# Designing a nanobody against a Lutibacter TonB-dependent receptor

The target is a TonB-dependent receptor from Lutibacter sp., and the sequence used here may be a single domain of it. The binding site is made mostly of strands and loops.

Target sequence: MKTFQLALLLFSSTLVHSQSYNIGSLLAGMHKNGEIKGVVFDNETNNQPLLFANVAVKNSSFTTTTNSDGSFLLKIKPGIYTLVFSFIGYKTIEVQNVKVIASETTEHNQTLLALNLESNISSVN

Starting nanobody (VHH) sequence: QLQLVESGGGLVQAGGSMRLSCAASRNIDSYDFGWHRQAPGKQRELVAKIVRDIAGYADSVKGRFTISRDNTKNTVYLQMNSLKVEDTAVYYCAALSIGTGEQYWGQGTQVTVSS

Here is the predicted structure of the unmutated complex.
């Protein structure tokens, strides 16, 4: 089935014609938002959903909070992002290299753990 | 960095009310806030939080406690009504930077509910 020469010729011909027809569509698609979705879980309650957890895109104003089922949704331009998952009294988690593709949904579920408050009771100056 | 000072604690009879204040050392527009409490021999627990302007509560205090914020005064409040002896604890104000997830804590204020 896989004659590399035939597949390469068909693939190359298809790519050239697809690029020609889809250049305008591809450019328009690159402007459309993608989505990041997932569920945040609470390690302290045997992984029950964590309501009101903060999900932010580092170095931007894009942020959301989780719903009662722990779910969140971010709509953002295509790109590569660092997500910040945080909740008061819990260890903040940064997730690097989250890729967002136009009109596609990226899924990331996250568990958060409470801080050891005996060692983290004071604010840092 | 952000400094938080709690006030308003003290002794109150069961069934009574009390309001705690958390004064921040700078503008609070980019922070979310929570009130935690720690009773003797227990772990510190979140009792209320305000995420932007949306409040959330632990089941043990829902309907009795109200968190609010006044950004013009850089102050967060916890109104506590229908107080019970089991509400006796040190209450801590905490702030979370929305963009970075950095967290800041006050020194705490004692609330004692007598029967």
């Amino acid at each position: 089935m896989k004659t590399f020469q035939l597949a390469l010729l068909l693939f190359s011909s298809t790519l050239v014609h697809s690029q020609s027809y889809n250049i305008g569509s591809l450019l328009a698609g690159m402007h459309k938002n993608g989505e990041i979705k997932g569920v945040v879980f609470d390690n302290e309650t045997n992984n029950q959903p964590l309501l009101f957890a903060n999900v932010a895109v580092k170095n931007s104003s894009f942020t959301t909070t989780t719903n009662s089922d722990g779910s969140f949704l971010l709509k953002i331009k295509p790109g590569i992002y660092t997500l910040v998952f945080s909740f008061i009294g819990y260890k903040t988690i940064e997730v690097q290299n989250v890729k967002v593709i136009a009109s596609e949904t990226t899924e990331h579920n996250q568990t958060l753990l409470a801080l050891n408050l005996e060692s983290n009771i004071s604010s840092v100056n | 960095q952000l400094q938080l000072v709690e006030s308003g604690g003290g002794l109150v009879q069961a069934g009574g009310s009390m309001r705690l204040s958390c004064a921040a050392s700078r503008n609070i527009d980019s922070y979310d806030f929570g009130w935690h409490r720690q009773a003797p021999g227990k772990q510190r627990e979140l009792v209320a939080k305000i995420v932007r302007d949306i409040a959330g509560y632990a089941d043990s205090v829902k309907g009795r406690f109200t968190i609010s914020r006044d950004n013009t005064k850089n102050t967060v409040y916890l109104q506590m009504n229908s107080l019970k002896v089991e509400d006796t604890a040190v209450y801590y104000c905490a702030a979370l930077s929305i963009g970075t997830g950095e967290q800041y804590w006050g020194q705490g204020t004692q609330v004692t509910v007598s029967s």

Residues are numbered sequentially along each chain, not by an antibody scheme. At the start, the binder's CDR2 loop lies against target Phe52, Asn54 and Phe87, its CDR3 loop reaches from target Thr63 across Ile88 to Thr92, and its framework touches target Leu117 and Ile121. All structures here are predictions, and every outcome is computed from their interfaces rather than measured.

Each trial changes binder residues in the running best, which is initially the starting design.

## Trial 1: R52S

Binder Arg52, in CDR2, forms a hydrogen bond with target Asn54. What happens when it becomes a small, polar serine?

Result: Predicted affinity decreases, and the change is dropped. Ser52 has no steady contact with the target, probably because it is too short to reach arginine's partner.

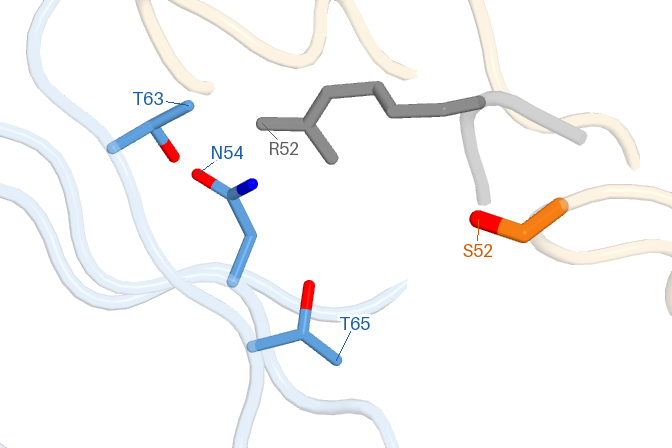
R52S, with the old side chain in gray, the new one in orange, and target Asn54, Thr63 and Thr65 in blue. Dashes in these pictures mark polar contacts in a single prediction; the text counts only contacts that most of the models share.

## Trial 2: Q103F

In the binder's CDR3, Gln103 hydrogen-bonds to the backbone of target Gly89 and Tyr90. How does an aromatic ring fare in its place?

Result: The variant ranks about the same, so the running best stays. Phe103 rests against target Ile88, the pose shifts, and binder Arg44 and Trp105 leave target Leu117. The new nonpolar contact may roughly offset what is lost.

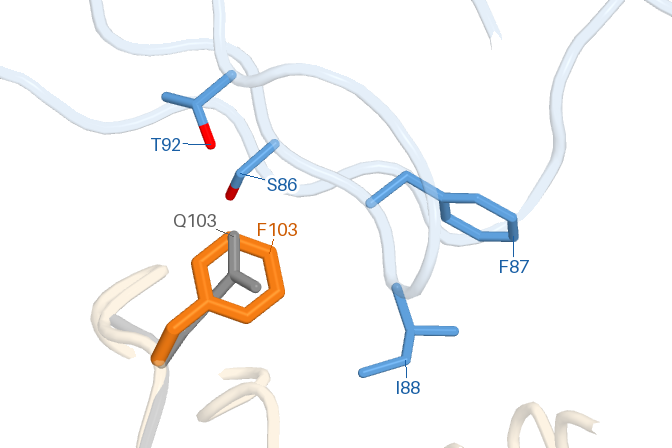
Q103F near target Ser86, Phe87, Ile88 and Thr92, with the old binder laid onto the new pose.

## Trial 3: R52L, G56P, Q103S, Y104L

Binder Arg52 bonds to target Asn54, and binder Gln103 to the backbone of target Gly89 and Tyr90. The binder's Gly56 (CDR2) and Tyr104 (CDR3) have no steady contacts. What follows from changing all four?

Result: The combination ranks worse and is set aside. In a shifted pose, binder Pro56 meets target Phe52 and binder Ser103 keeps the backbone bonds, while binder Leu104 only grazes target Leu115. Binder Leu52 loses the bond to target Asn54, a plausible cost, though this trial cannot separate the changes.

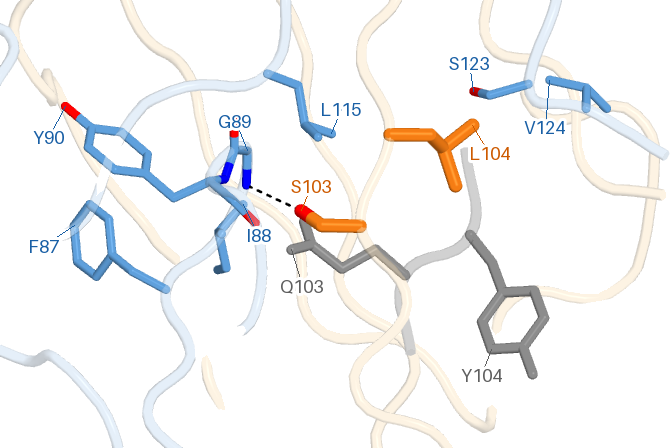
Q103S and Y104L, with target residues including Ile88, Gly89, Tyr90 and Leu115.

## Trial 4: D32K

Binder Asp32, in CDR1, lightly brushes target Asn54 and Ile88. What does a longer side chain of opposite charge do here?

Result: Predicted affinity is far lower, and Asp32 stays. The variant cannot be placed reliably on the target, so no contacts explain the drop. Lysine may be too long for the space, or unwelcome among the binder's positive CDR2 residues.

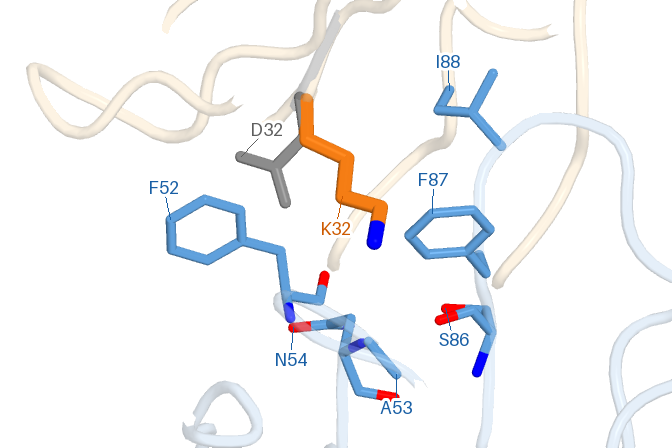
D32K laid onto the earlier design's pose, near target Phe52, Asn54, Ser86 and Ile88.

## Trial 5: I54R

Binder Ile54, in CDR2, lies against target Phe52. How does a long, charged arginine compare?

Result: Predicted affinity increases, and I54R enters the running best. Arg54 still covers target Phe52 and adds a hydrogen bond to target Thr65, while binder Gln103 gains contact with target Ile88. Arginine's hydrocarbon stem probably preserves the packing while its tip reaches a polar partner.

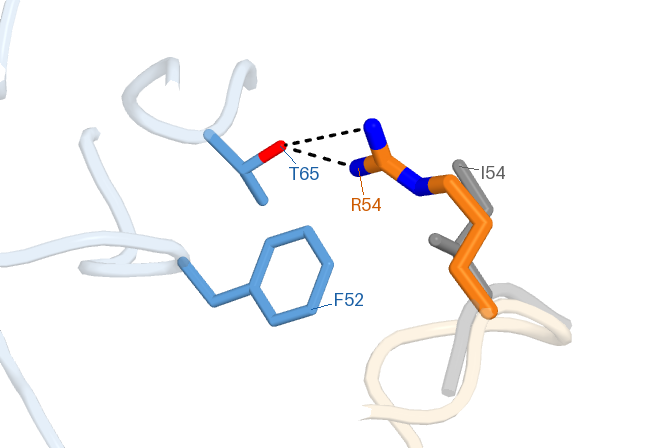
I54R beside target Phe52 and Thr65.

## Trial 6: G99F

Binder Gly99, in CDR3, is just within reach of target Ala56 and Val84. What happens when it acquires a large ring?

Result: The change is predicted to stabilize the complex and is carried forward with I54R. Phe99 settles against target Ser61 and Thr63, likely covering surface that glycine leaves open. Elsewhere, binder Asp32 gains a hydrogen bond to target Asn54 and binder Ile98 packs against that same residue, although a few other contacts are lost.

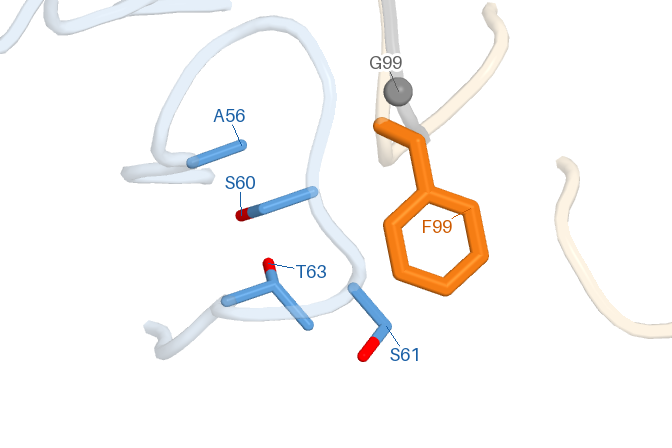
G99F with target Ala56, Ser60, Ser61 and Thr63.

## Trial 7: A94V, L96T, F99M, Q103M

In the binder's CDR3, Ala94 grazes target Ile88, Leu96 covers target Ser86 through Ile88, Phe99 meets target Ser61 and Thr63, and Gln103 bonds to the backbone of target Tyr90. How does the loop respond to four replacements?

Result: The variant ranks far worse and is discarded. It has no dependable pose. Shortening the leucine and removing glutamine's amide could both contribute, but neither effect is isolated.

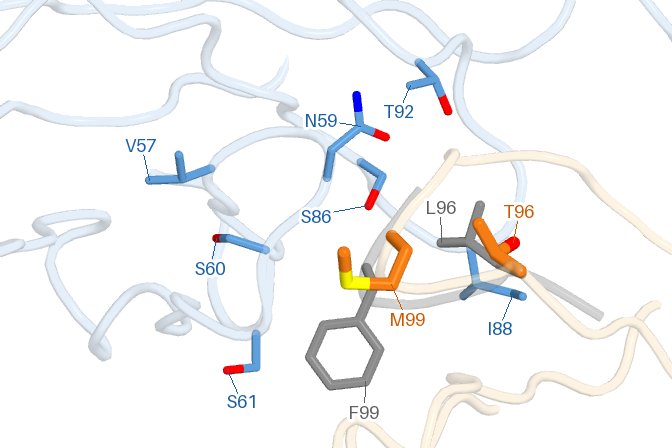
F99M and L96T, with target residues including Ser60, Ser61, Ser86 and Ile88.

## Trial 8: D32P, G34A, R54Q, G101F

In the binder's CDR1, Asp32 bonds to target Asn54 and Gly34 skims target Ile88. Binder Arg54 rests on target Phe52, and the backbone of binder Gly101 (CDR3) bonds to target Thr92. What do these changes do together?

Result: Predicted affinity decreases sharply, and none is kept. The pose shifts, with binder Ala34 against target Ile88 and binder Phe101 against target Ala56 and Val84. The binder's Pro32 and Gln54 make only glancing contact. Hydrogen bonds from binder positions 32, 52 and 101 disappear, which may outweigh the added packing.

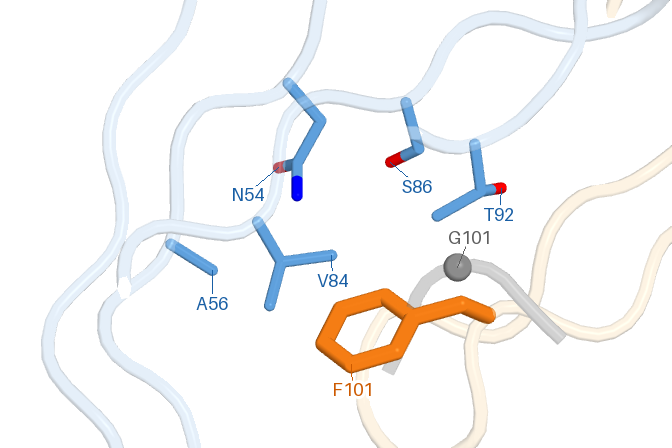
G101F among target Asn54, Ala56, Val84, Ser86 and Thr92.

## Trial 9: D32F

Binder Asp32 and Arg52 both hydrogen-bond to target Asn54. What if the aspartate becomes phenylalanine?

Result: This is expected to hurt considerably, so the running best is unchanged. Phe32 presses against target Asn54 and Thr65, but both hydrogen bonds are gone. A bulky nonpolar ring seems a poor match for this polar patch.

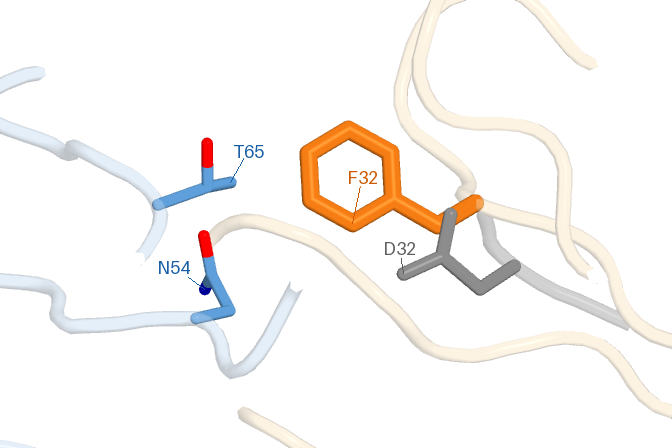
D32F next to target Asn54 and Thr65.

## Trial 10: S97D

Binder Ser97, in CDR3, makes marginal contact with target Ser86. Does a negative charge here make a difference?

Result: Predicted affinity is essentially unchanged, and the change is not adopted. Asp97 has no steady target contact, though binder Gln103 gains a bond to the backbone of target Gly89. The side chain at position 97 probably points away from the interface.

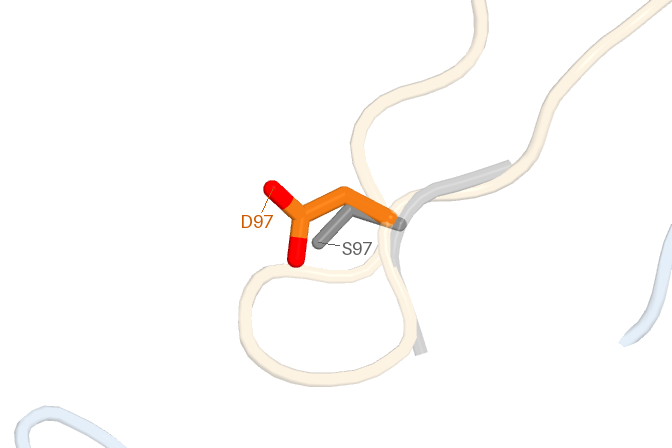
S97D, with no target residue close enough to be drawn.

## Trial 11: R52Y

Binder Arg52 bonds to target Asn54. How does tyrosine, also large and capable of hydrogen bonding, compare?

Result: It ranks worse, and arginine stays. Tyr52 finds no steady partner, and binder Asp32 also loses its bond to target Asn54. Contacts gained by binder His36, Leu46 and Lys49 apparently do not compensate. The rigid ring may be unable to put its hydroxyl where arginine's tip sits.

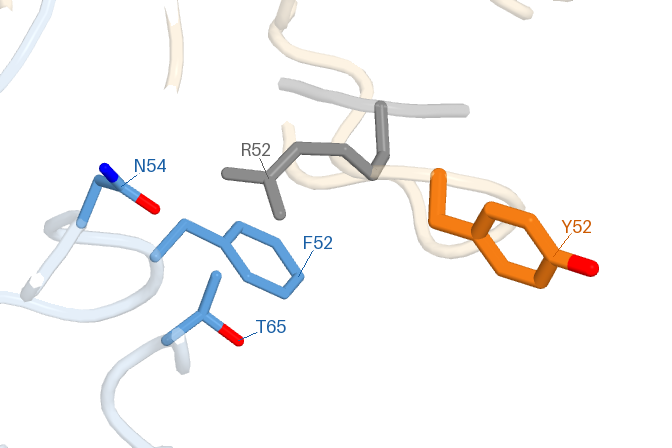
R52Y near target Phe52, Asn54 and Thr65.

## Trial 12: R54I, I98R, F99Y, Q103E

On the binder, Arg54 touches target Phe52, Ile98 (CDR3) touches target Asn54, Phe99 covers target Ser61 and Thr63, and Gln103 bonds to the backbone of target Tyr90. What comes of restoring Ile54 while making CDR3 more polar?

Result: The set is predicted to destabilize the complex greatly and is dropped. With no reliable pose, the cause is uncertain, although burying two new charges in CDR3 could be costly.

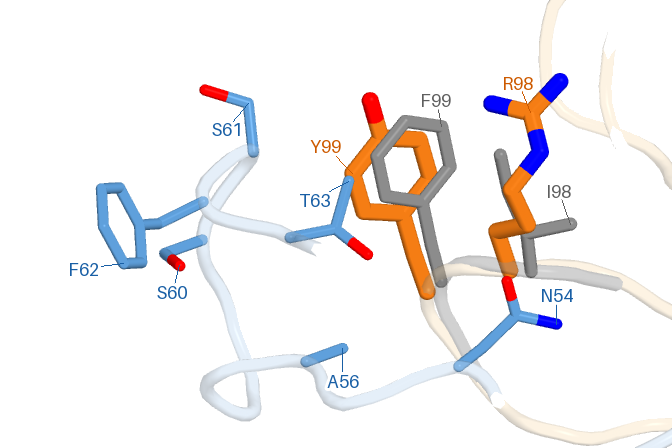
F99Y and I98R, with target residues including Asn54, Ala56, Ser61 and Thr63.

## Trial 13: D32T

Binder Asp32 hydrogen-bonds to target Asn54. What happens with threonine, which is small and polar but uncharged?

Result: Predicted affinity is lower, so Asp32 remains. Thr32 merely brushes target Ile88, and neither it nor binder Arg52 bonds to target Asn54, though the backbone of binder Ile98 now does. Polarity alone appears insufficient, and threonine's branched shape may matter.

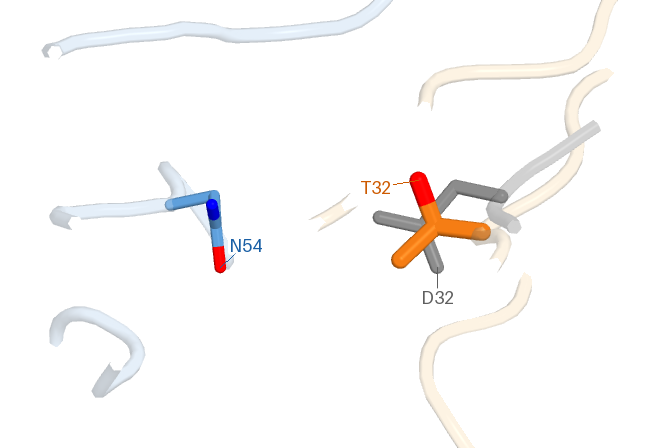
D32T beside target Asn54.

## Trial 14: R52L, R54M, A95F, F99V

The binder's Arg52 bonds to target Asn54, and its Arg54 lies on target Phe52. In its CDR3, Ala95 grazes target Ile88 and Phe99 meets target Ser61 and Thr63. How do four nonpolar replacements fare?

Result: The variant ranks far worse and is not kept. Binder Leu52 and Met54 both contact target Phe52, and the leucine also reaches target Thr65, but binder Phe95 and Val99 hardly touch the target. Losing the bond at position 52 and the ring at 99 may account for the drop.

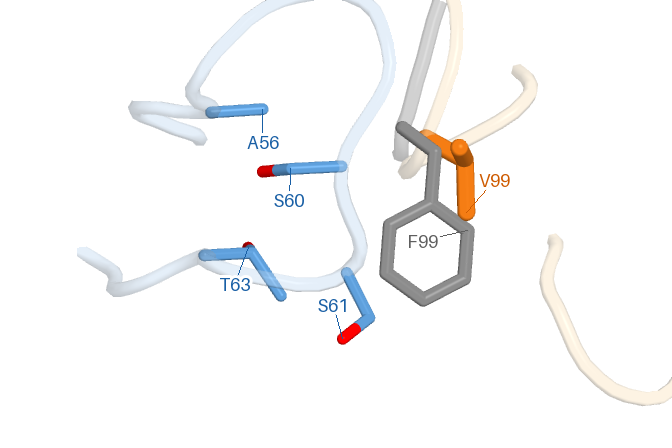
F99V with target Ala56, Ser60, Ser61 and Thr63.

## Trial 15: L96W

Binder Leu96 sits against target Ser86, Phe87 and Ile88. What does a much larger hydrophobic side chain do there?

Result: Predicted affinity decreases steeply, and leucine stays. No trustworthy pose emerges. One reading is that leucine already fills the available space, leaving no room for tryptophan's double ring.

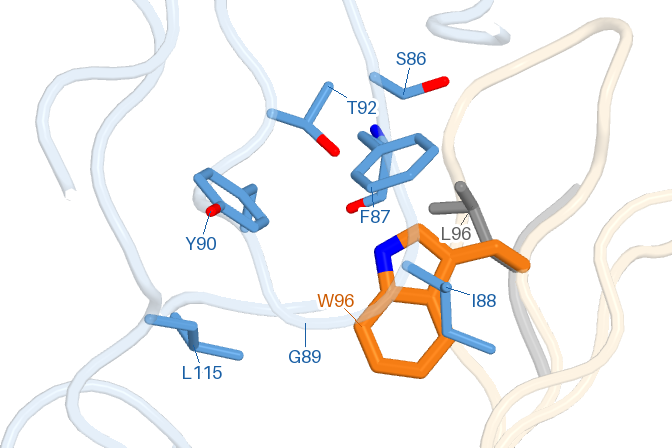
L96W, with target residues including Ser86, Phe87, Ile88 and Thr92.

## Trial 16: G101M

Binder Gly101 bonds to target Thr92 through its backbone. What is the effect of adding a flexible methionine side chain?

Result: The change is expected to hurt badly and is rejected. There is no reliable pose to inspect. The loop may need glycine's small size or unusual backbone angles, which would also fit the poor showing of the set containing G101F.

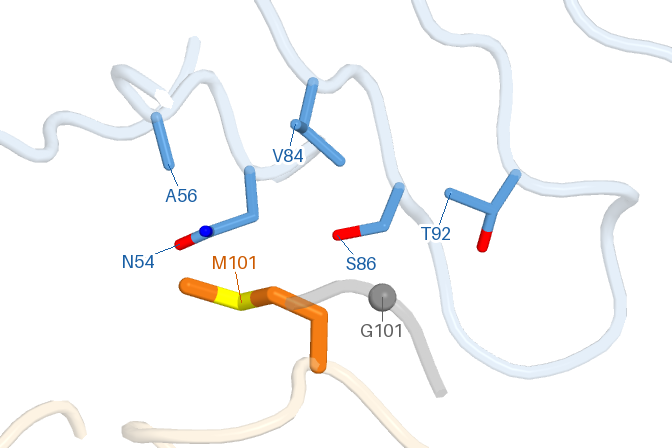
G101M among target Asn54, Ala56, Val84, Ser86 and Thr92.

## Trial 17: L96V

Binder Leu96 spans target Ser86, Phe87 and Ile88. How does valine, one carbon smaller, compare?

Result: Valine ranks worse, leaving the running best as it is. Of the three target residues, Val96 reaches only Ile88, and the contacts around target Asn54 rearrange. Taken with L96W, this suggests that leucine is close to the size the site accommodates best.

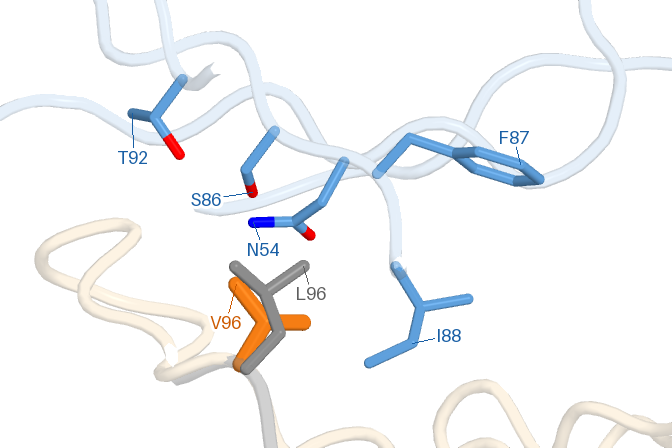
L96V near target Asn54, Ser86, Phe87, Ile88 and Thr92.

## Trial 18: R52L

Binder Arg52, the partner of target Asn54, has so far become leucine only alongside other changes. What does this change do alone?

Result: Predicted affinity is lower, and Arg52 is retained. Leu52 makes no steady target contact, while the other contacts hold. As with serine and tyrosine, the likely cost is the loss of arginine's long polar reach.

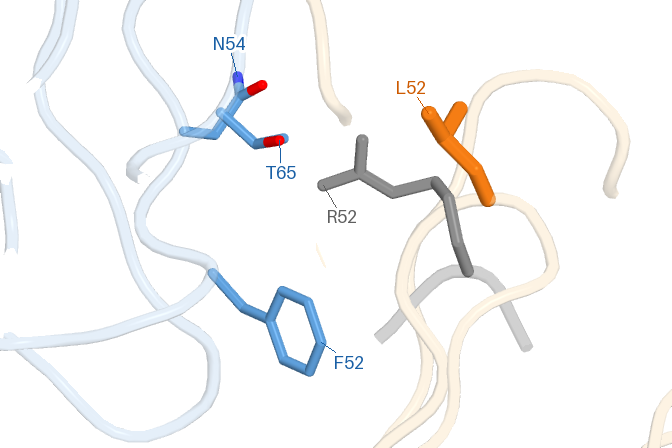
R52L near target Phe52, Asn54 and Thr65.

## Trial 19: D32N, G56D, S97F, Q103N

Binder Asp32 bonds to target Asn54, and binder Gln103 to the backbone of target Tyr90. The binder's Gly56 has no steady contact, and its Ser97 skims target Ser86. What happens when all four change?

Result: Predicted affinity is higher, and all four join the running best. Binder Asp56 lies against target Leu51 and Phe52, and binder Asn103 bonds to the backbone of target Gly89 and Tyr90. Binder Leu46 gains contact with target Phe87 and Ile88, and binder Ala94 with the latter. The binder's Asn32 touches the target only lightly and its Phe97 has no steady contact. The gains may outweigh the bonds to target Asn54 lost from binder positions 32 and 52, but no single change can take the credit.

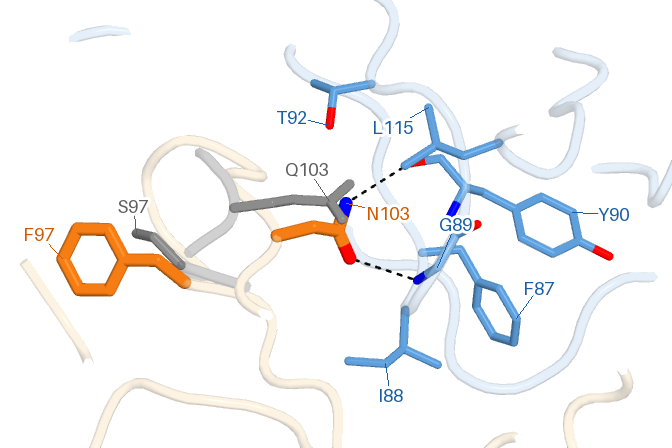
Q103N and S97F, with target residues including Ile88, Gly89, Tyr90 and Thr92.

## The overall best design

The best design comes from trial 19 and carries D32N, I54R, G56D, S97F, G99F and Q103N. It ranks far better than the start, and its interface is predicted with confidence.

Final sequence: QLQLVESGGGLVQAGGSMRLSCAASRNIDSYNFGWHRQAPGKQRELVAKIVRDRADYADSVKGRFTISRDNTKNTVYLQMNSLKVEDTAVYYCAALFIFTGENYWGQGTQVTVSS

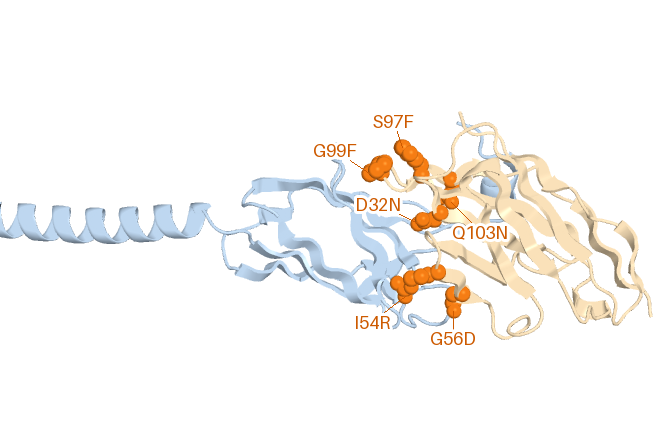
The whole final complex, with the target in pale blue, the binder in pale orange, and side chains that differ from the start as orange spheres.

## What this target wants from a binder

The predictions favor covering two hydrophobic patches. Target Phe87 and Ile88 are met by binder His36, Leu46, Lys49, Ala94 and Leu96, with leucine preferred at 96 over both valine and tryptophan. Target Phe52 is met by binder Lys49, Val51, Arg54 and Asp56. Arginine at binder position 54 is expected to help on its own, though its bond to target Thr65 does not persist. So is phenylalanine at binder position 99, over target Ser61 and Thr63.

Around these patches, the predictions favor keeping binder Ile98 and Gly101, whose backbones bond to target Asn54 and Thr92. An amide at binder position 103 suits the backbone of target Gly89 and Tyr90, although phenylalanine ties with glutamine there. Arginine outranks every single replacement tried at binder position 52, even though the final design lacks its hydrogen bond. Binder position 32 does best with aspartate or, in the final combination, asparagine, while position 97 appears tolerant.

The predictions argue against lysine, phenylalanine or threonine at binder position 32, and against added bulk at 96 or 101. They favor a larger side chain where there seems to be open target surface to receive it.